Fitting a minibinder to a DinB superfamily protein

A tryptophan set in a helix is the landmark of this site, which also holds histidines, arginines and acidic residues. The target is a DinB superfamily protein from Planococcaceae, and the binder is a 73-residue miniprotein. All structures and effects here come from computed predictions of the interface, not from measurements.

Target sequence: MEKMQLIDGLNDYEVFLASLNTSVRTEAEANTPIAEGKWSIAQIIMHLAEWDRFMREERLPQMEQGGEVERLPDVDAFNEAAVKPVASMKFQEVLAHAQKQRALLVREIEGMSDARWHSRFRIGQREMDPAAYFAGILEHDAHHRQQIEDFLA

Starting binder: GGQYGRPLNDEDLAEVRKILEQVKKPKYKALLEEALKTRKAEPAREFFSDLKKEDPELMKKFTQEYALAEKIS

The predicted pose of the binder on its target:
Amino acid sequence: MEKMQLIDGLNDYEVFLASLNTSVRTEAEANTPIAEGKWSIAQIIMHLAEWDRFMREERLPQMEQGGEVERLPDVDAFNEAAVKPVASMKFQEVLAHAQKQRALLVREIEGMSDARWHSRFRIGQREMDPAAYFAGILEHDAHHRQQIEDFLA
Amino acid sequence: GGQYGRPLNDEDLAEVRKILEQVKKPKYKALLEEALKTRKAEPAREFFSDLKKEDPELMKKFTQEYALAEKIS
Repeated sequence: MEKMQLIDGLNDYEVFLASLNTSVRTEAEANTPIAEGKWSIAQIIMHLAEWDRFMREERLPQMEQGGEVERLPDVDAFNEAAVKPVASMKFQEVLAHAQKQRALLVREIEGMSDARWHSRFRIGQREMDPAAYFAGILEHDAHHRQQIEDFLA
Repeated sequence: GGQYGRPLNDEDLAEVRKILEQVKKPKYKALLEEALKTRKAEPAREFFSDLKKEDPELMKKFTQEYALAEKIS
């Protein structure tokens, strides 16, 4: 996937987030689990926002240094911590945070040189560049977007 | 529209195969084998969720050695 195609897809998700200002009508709707044992819309959006923030604040600087990056030792704990603040936030605050984090991530990626975009680093035994690291992010967005759209339908 | 989780790429599948060689419980093997057969992330996510509850030290080892858990989260 070309960097410009990735950026276009990242921005398409931000357009979707903006649409939720009108399609999610109440705090109760935003905070109802989409199914038994699943996250609510607000939690899904916060989950993606905190991964956007983590990728920008932690992973991108580590990739720039090269070599072995620090591992995230417990992905489930990260996800659990990411969604916890939703309980004390209004839905508009969750949306604003998510739009901000996505916009900041896009700006950072747009500013990367081709050399940096293809610079190799290692996560565990796997060597990759930023292009490979971000591969699949749009499919992950689409998965969660579809969950939200199905719930609101 | 139909819904599919993020497909596993060849590097993801290579890590699934390495993990499969190291686990003994039939249920772990079944989840990892399903991930290999279908190329879907969901059986692998379920494996890591179960492993965290049942063998947190092995979970820690795999998250230190492999990128898979981060890539499919």

Each mutant is compared with the parent sequence, the best design so far, and substitutions always refer to the binder.

What does Lys71Gln do in the binder's fifth helix? The mutant is predicted to bind more tightly and becomes the parent sequence. The starting design has no reliable placement, whereas Gln71 now grazes target Ile123, Arg126 and Tyr133. Such light contact suggests that the benefit lies in removing a positive charge near the arginine.

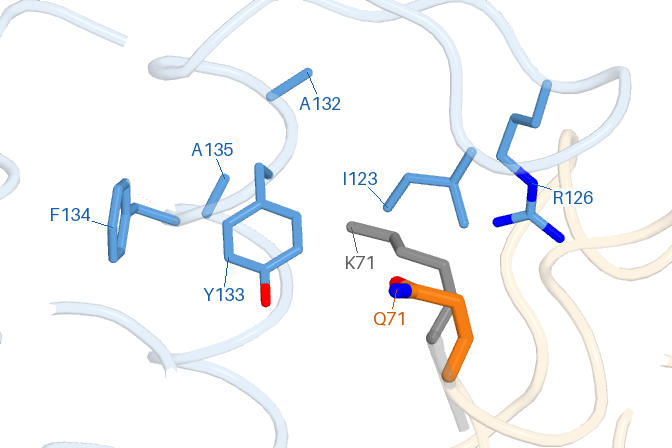
Lys71Gln near target Ile123, Arg126 and Tyr133, with the old side chain gray, the new one orange and target residues blue. Each close-up shows one of several predicted models, with close polar atoms joined by dashes; the description keeps to bonds found in a majority of the models.

How does Gly5Lys + Glu70Phe + Ser73Phe fare? It scores far below the parent sequence and cannot be placed confidently. Glu70, in helix 5, normally rests against target Trp51 and Val75 and forms salt bridges with Arg59 and Arg71, which phenylalanine cannot do. Binder loop residues Gly5 and Ser73 make backbone hydrogen bonds to target His143 and His140, respectively, so any of the substitutions could contribute.

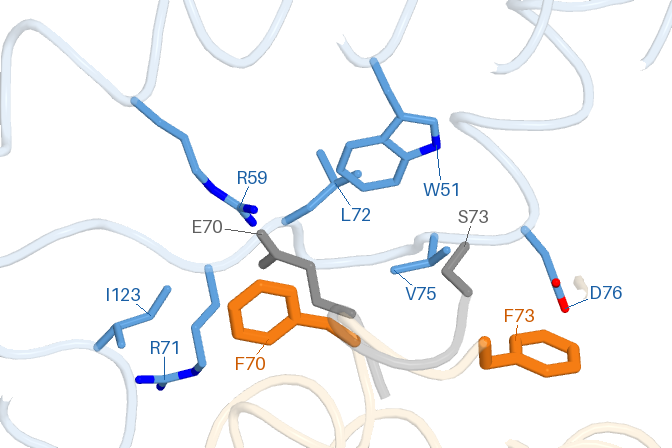
Glu70Phe + Ser73Phe with target Trp51, Arg59, Arg71 and Val75.

What follows from Glu15Trp + Lys52Tyr + Leu68Asp? The predicted effect is strongly negative, leaving no dependable pose. In the parent sequence, Glu15 in helix 1 pairs with target Arg126, and Lys52 in helix 3 with target Asp74 and Asp76. Losing these salt bridges plausibly matters more than losing Leu68, which only brushes that arginine.

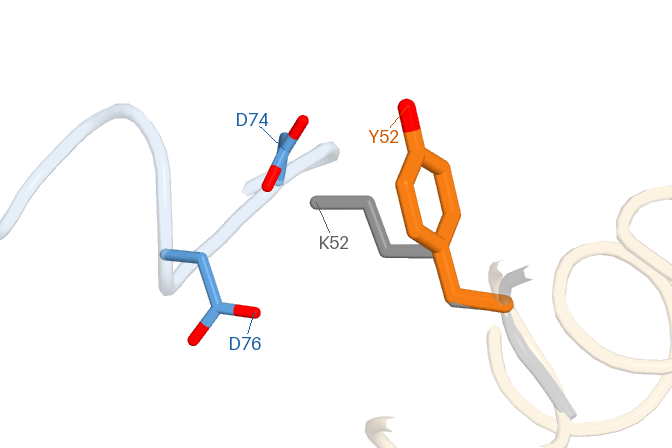
Lys52Tyr, overlaid on the earlier pose, with target Asp74 and Asp76.

What about Ala67Lys alone? This mutant is predicted to bind much more weakly, and its placement becomes uncertain. Ala67, in helix 5, nestles against target Ile123 and Arg126. A long, positive side chain probably crowds that spot and repels the arginine.

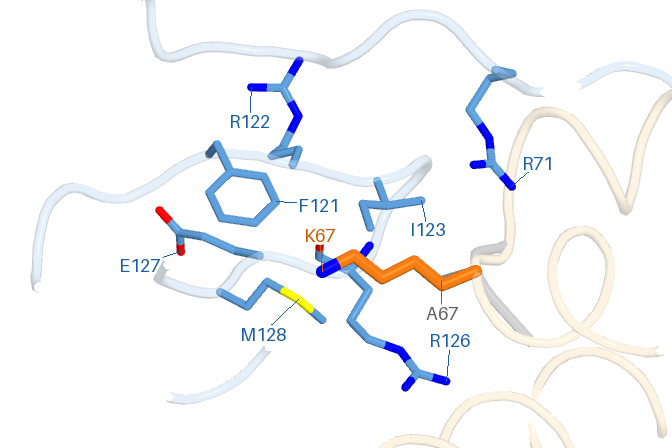
Ala67Lys, overlaid on the earlier pose, with target Arg71, Ile123 and Arg126.

How does the same helix respond to Ala69Tyr? The mutant scores above the parent sequence and replaces it. Alanine hardly reaches target Val75, but tyrosine lies against both Val75 and Asp76 and hydrogen-bonds to the aspartate. A ring tipped with a hydroxyl seems well matched to this partly greasy, partly acidic patch.

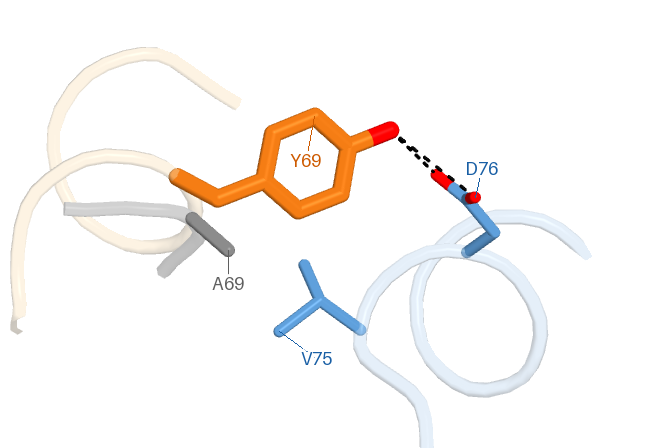
Ala69Tyr with target Val75 and Asp76.

What happens with Gln64Tyr in helix 4? The predicted effect is large and negative. The backbone hydrogen bond to target Arg71 survives, but packing against that arginine disappears. Binder Tyr66 gains contact with target Gln125, while binder Ser73 loses its bond to target His140, hinting that the rigid ring shifts the wider interface.

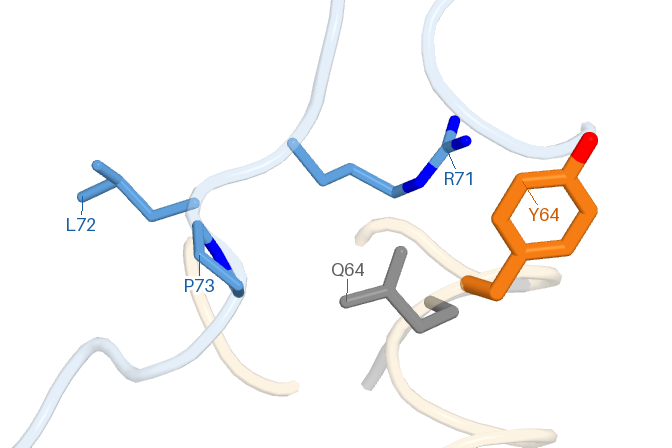
Gln64Tyr with target Arg71, Leu72 and Pro73.

Where does Arg6His + Glu15Gln land? It scores far below the parent sequence, with no trustworthy pose. Before the change, binder loop residue Arg6 leans on target Glu139, and Glu15 pairs with target Arg126. Each substitution removes a complementary charge, a likely cost, though their shares cannot be separated.

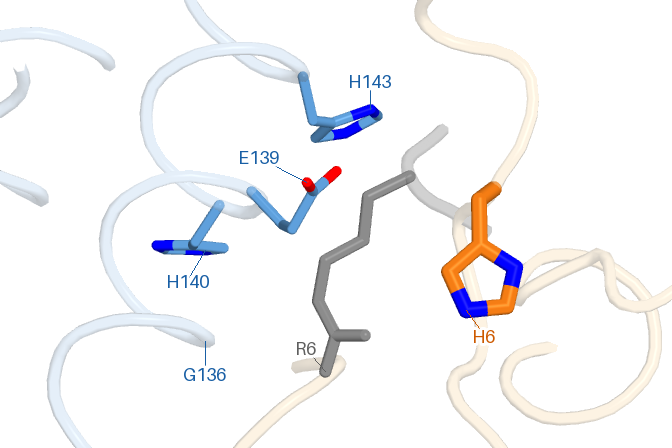
Arg6His, overlaid on the earlier pose, with target Glu139, His140 and His143.

What comes of Pro7Lys + Leu68Val + Tyr69Leu? Predicted binding is much weaker. Binder loop position 7 loses its faint contact with target Glu139, and Val68 skims target Arg126 just as leucine does. Leu69 gives up the tyrosine's packing and hydrogen bond, a plausible cause, although binder Glu15 and Glu70 also lose some packing.

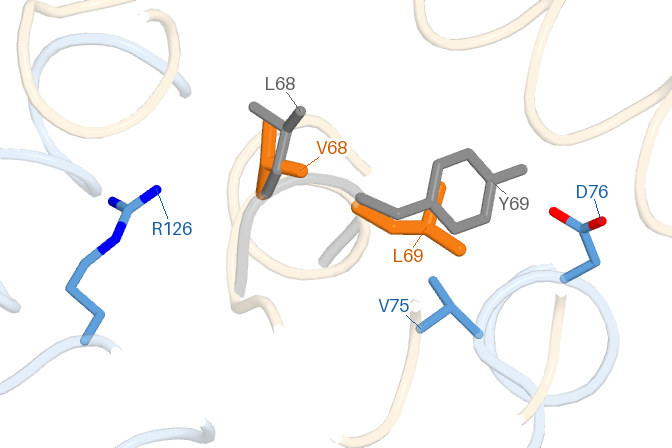
Leu68Val + Tyr69Leu with target Val75, Asp76 and Arg126.

How does Ala41Gly + Thr63Asn + Ala67Pro compare? The predicted effect is positive, and all three substitutions carry forward. Asn63, in helix 4, keeps the backbone bond to target Arg71 and adds hydrogen bonds to the backbone of target Leu72 and Pro73. Pro67 covers target Ile123 and Arg126 like alanine and may stiffen the start of its helix. Position 41, in helix 3, makes no lasting contact either way. Elsewhere, binder Arg6 gains a salt bridge with target Glu139, while binder Glu15 loses packing and Gln64 its backbone bond. No single substitution can take the credit.

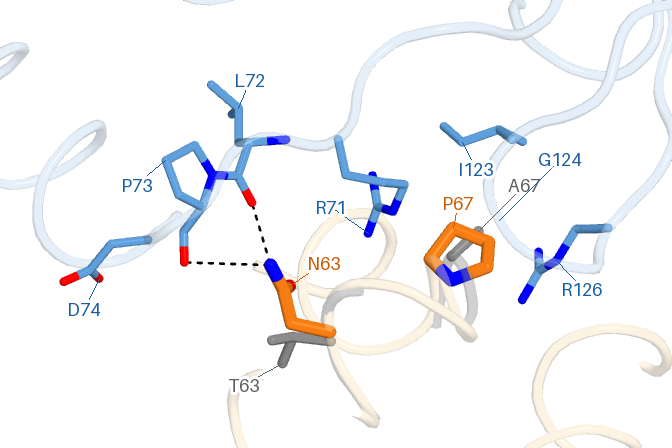
Thr63Asn + Ala67Pro with target Arg71, Leu72, Pro73, Ile123 and Arg126.

What is the effect of Gln64Lys? The mutant scores about level with the parent sequence, which is retained. Glutamine's packing against target Arg71 gives way to glancing contacts with Arg71 and Gly124. Binder Glu15 regains packing, and binder Tyr66 loses a backbone bond. A flexible chain appears easier to accommodate here than tyrosine's ring.

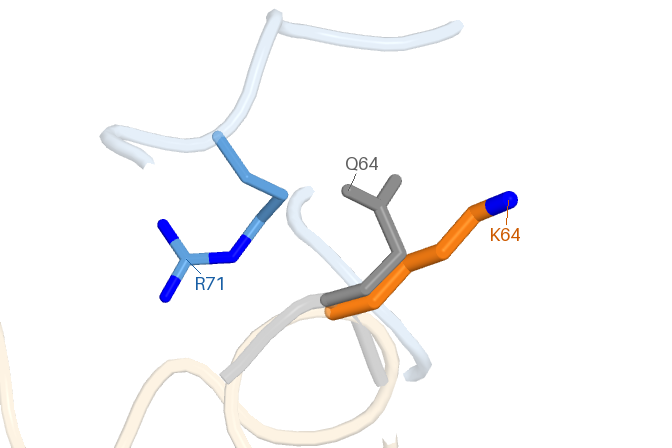
Gln64Lys with target Arg71.

What does Glu70Asp do? It is predicted to bind far more weakly. Aspartate still meets target Trp51 and Arg59 and adds a hydrogen bond to the backbone of Leu72, but it loses the Arg71 salt bridge and the Val75 packing. With charge unchanged, glutamate's extra carbon of reach is the likely difference.

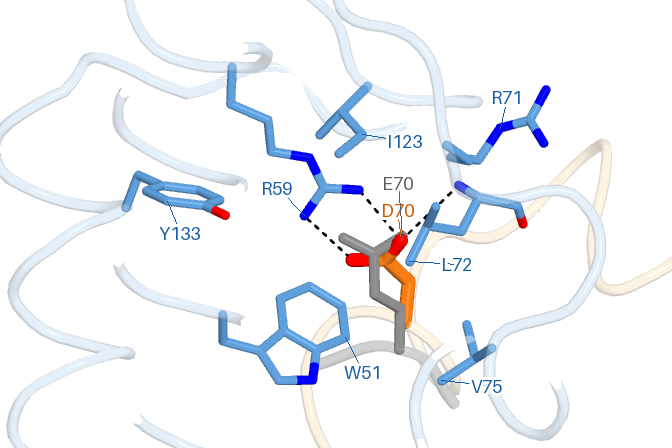
Glu70Asp with target Trp51, Arg59, Arg71, Leu72 and Val75.

And Glu15Arg + Glu65Arg? This pair scores far below the parent sequence and yields no convincing placement. Arg15 puts a positive charge where glutamate pairs with target Arg126, probably causing repulsion. Glu65, in helix 4, lies against target Gln125 with a hydrogen bond between their backbones, an arrangement that arginine might also disturb.

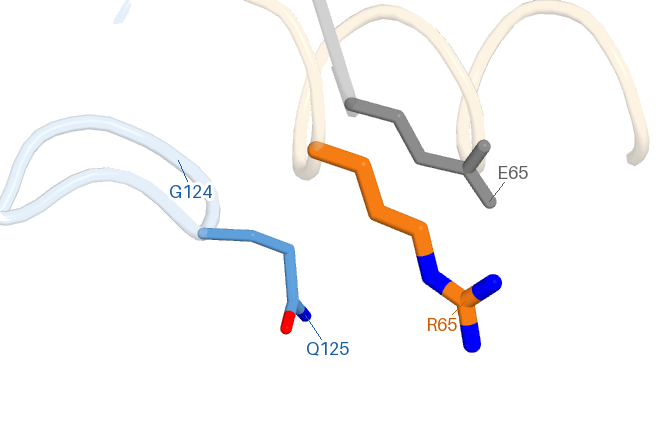
Glu65Arg with target Gly124 and Gln125.

How does Glu15His + Pro67Asp turn out? Its predicted effect is strongly negative. His15 touches target Gln125 and Arg126 without the old salt bridge. Asp67 forms its own bridge to that arginine but loses proline's contact with target Ile123, and binder Glu11 and Gln64 lose packing. The new charge pair apparently cannot repay these losses.

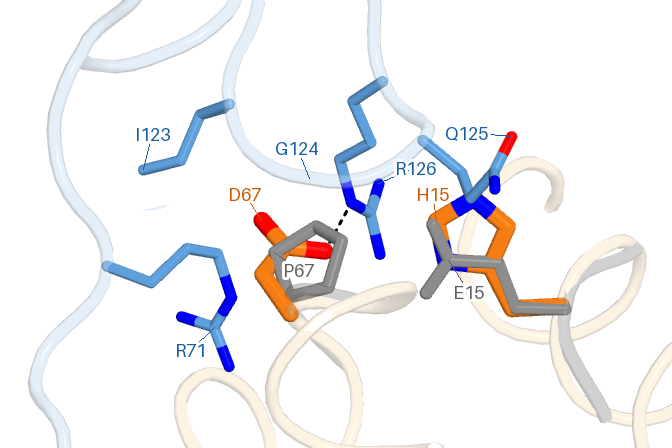
Glu15His + Pro67Asp with target Ile123, Gln125 and Arg126.

What results from Glu15Gln + Lys52Gly? The mutant is predicted to bind much more weakly. Gln15 rests on target Arg126 without a charge pair, and Gly52 abandons the bridges to target Asp74 and Asp76. Binder Asp12 also loses its bridge to the arginine, so weaker attraction at both patches is a reasonable explanation.

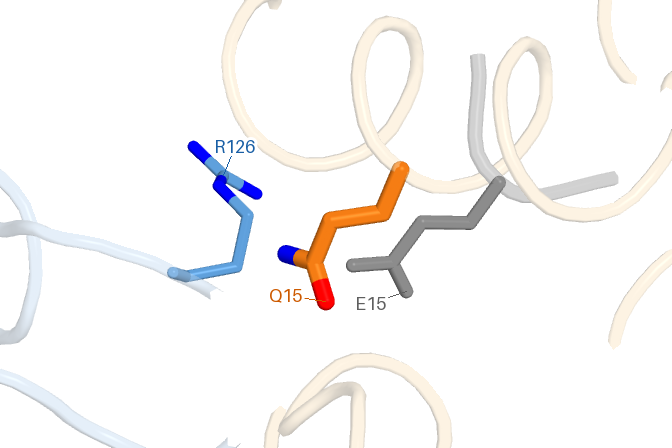
Glu15Gln with target Arg126.

Where does Glu11Ala + Glu57Lys stand? It scores above the parent sequence, and both substitutions are kept. Ala11, in helix 1, still contacts target Arg126 but gives up a salt bridge. Position 57, in helix 4, has no persistent target contact before or after. The contacts do not explain this gain.

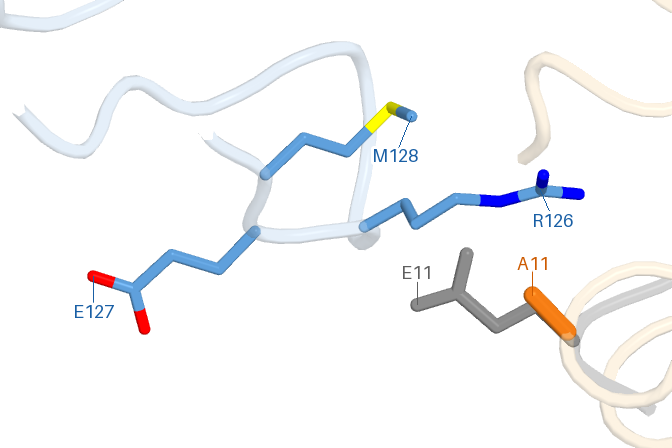
Glu11Ala with target Arg126, Glu127 and Met128.

What does Gln3Phe + Pro67Ala bring? The predicted effect is sharply negative. Binder loop position 3 trades target Trp39 for Lys38 and Gln147, while Ala67 keeps proline's partners. Binder Arg45 gains a salt bridge with target Asp76, but Glu65 stops packing against target Gln125 and Ser73 loses a backbone bond to target His47. A displaced loop, the loss of proline's rigidity or both could be responsible.

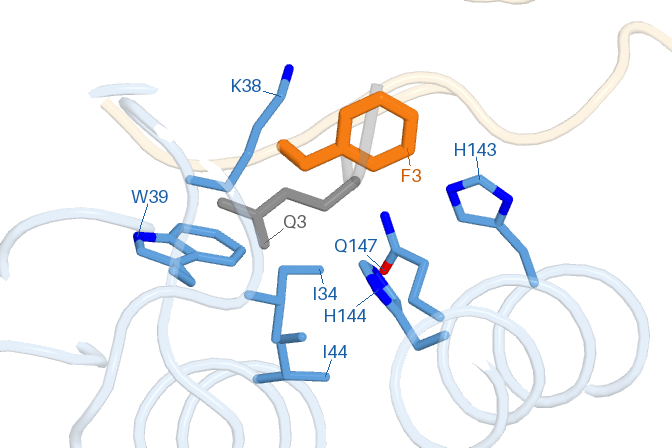
Gln3Phe with target Lys38, Trp39 and Gln147.

The best design overall carries Glu11Ala + Ala41Gly + Glu57Lys + Thr63Asn + Ala67Pro + Ala69Tyr + Lys71Gln. It is predicted to bind far more tightly than the start, with a confidently modelled interface.

Final binder: GGQYGRPLNDADLAEVRKILEQVKKPKYKALLEEALKTRKGEPAREFFSDLKKEDPKLMKKFNQEYPLYEQIS

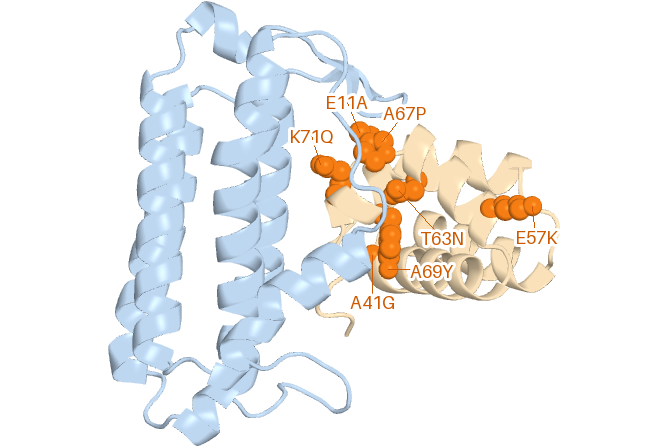
The final complex, with the target pale blue, the binder pale orange and side chains that differ from the start as orange spheres.

The predictions favor an interface built around the binder's fifth helix. Position 70 calls for glutamate, long enough to bridge target Arg59 and Arg71 beside Trp51, and position 69 for tyrosine against target Val75 and Asp76. A compact, nonpolar residue at 67 suits target Ile123 and Arg126, and neutral glutamine is preferred to lysine at 71.

Around that core, the favored design pairs binder Asp12 and Glu15 with target Arg126, binder Lys52 with target Asp74 and Asp76, and binder Arg6 with target Glu139. The binder's Asn63, Glu65 and Ser73 add hydrogen bonds. These positions are not tested singly, and the bridge from position 11 appears dispensable. The predictions argue against lysine at 67, tyrosine at 64, shortening the acid at 70 and, less certainly, removing the charges at 15 and 52.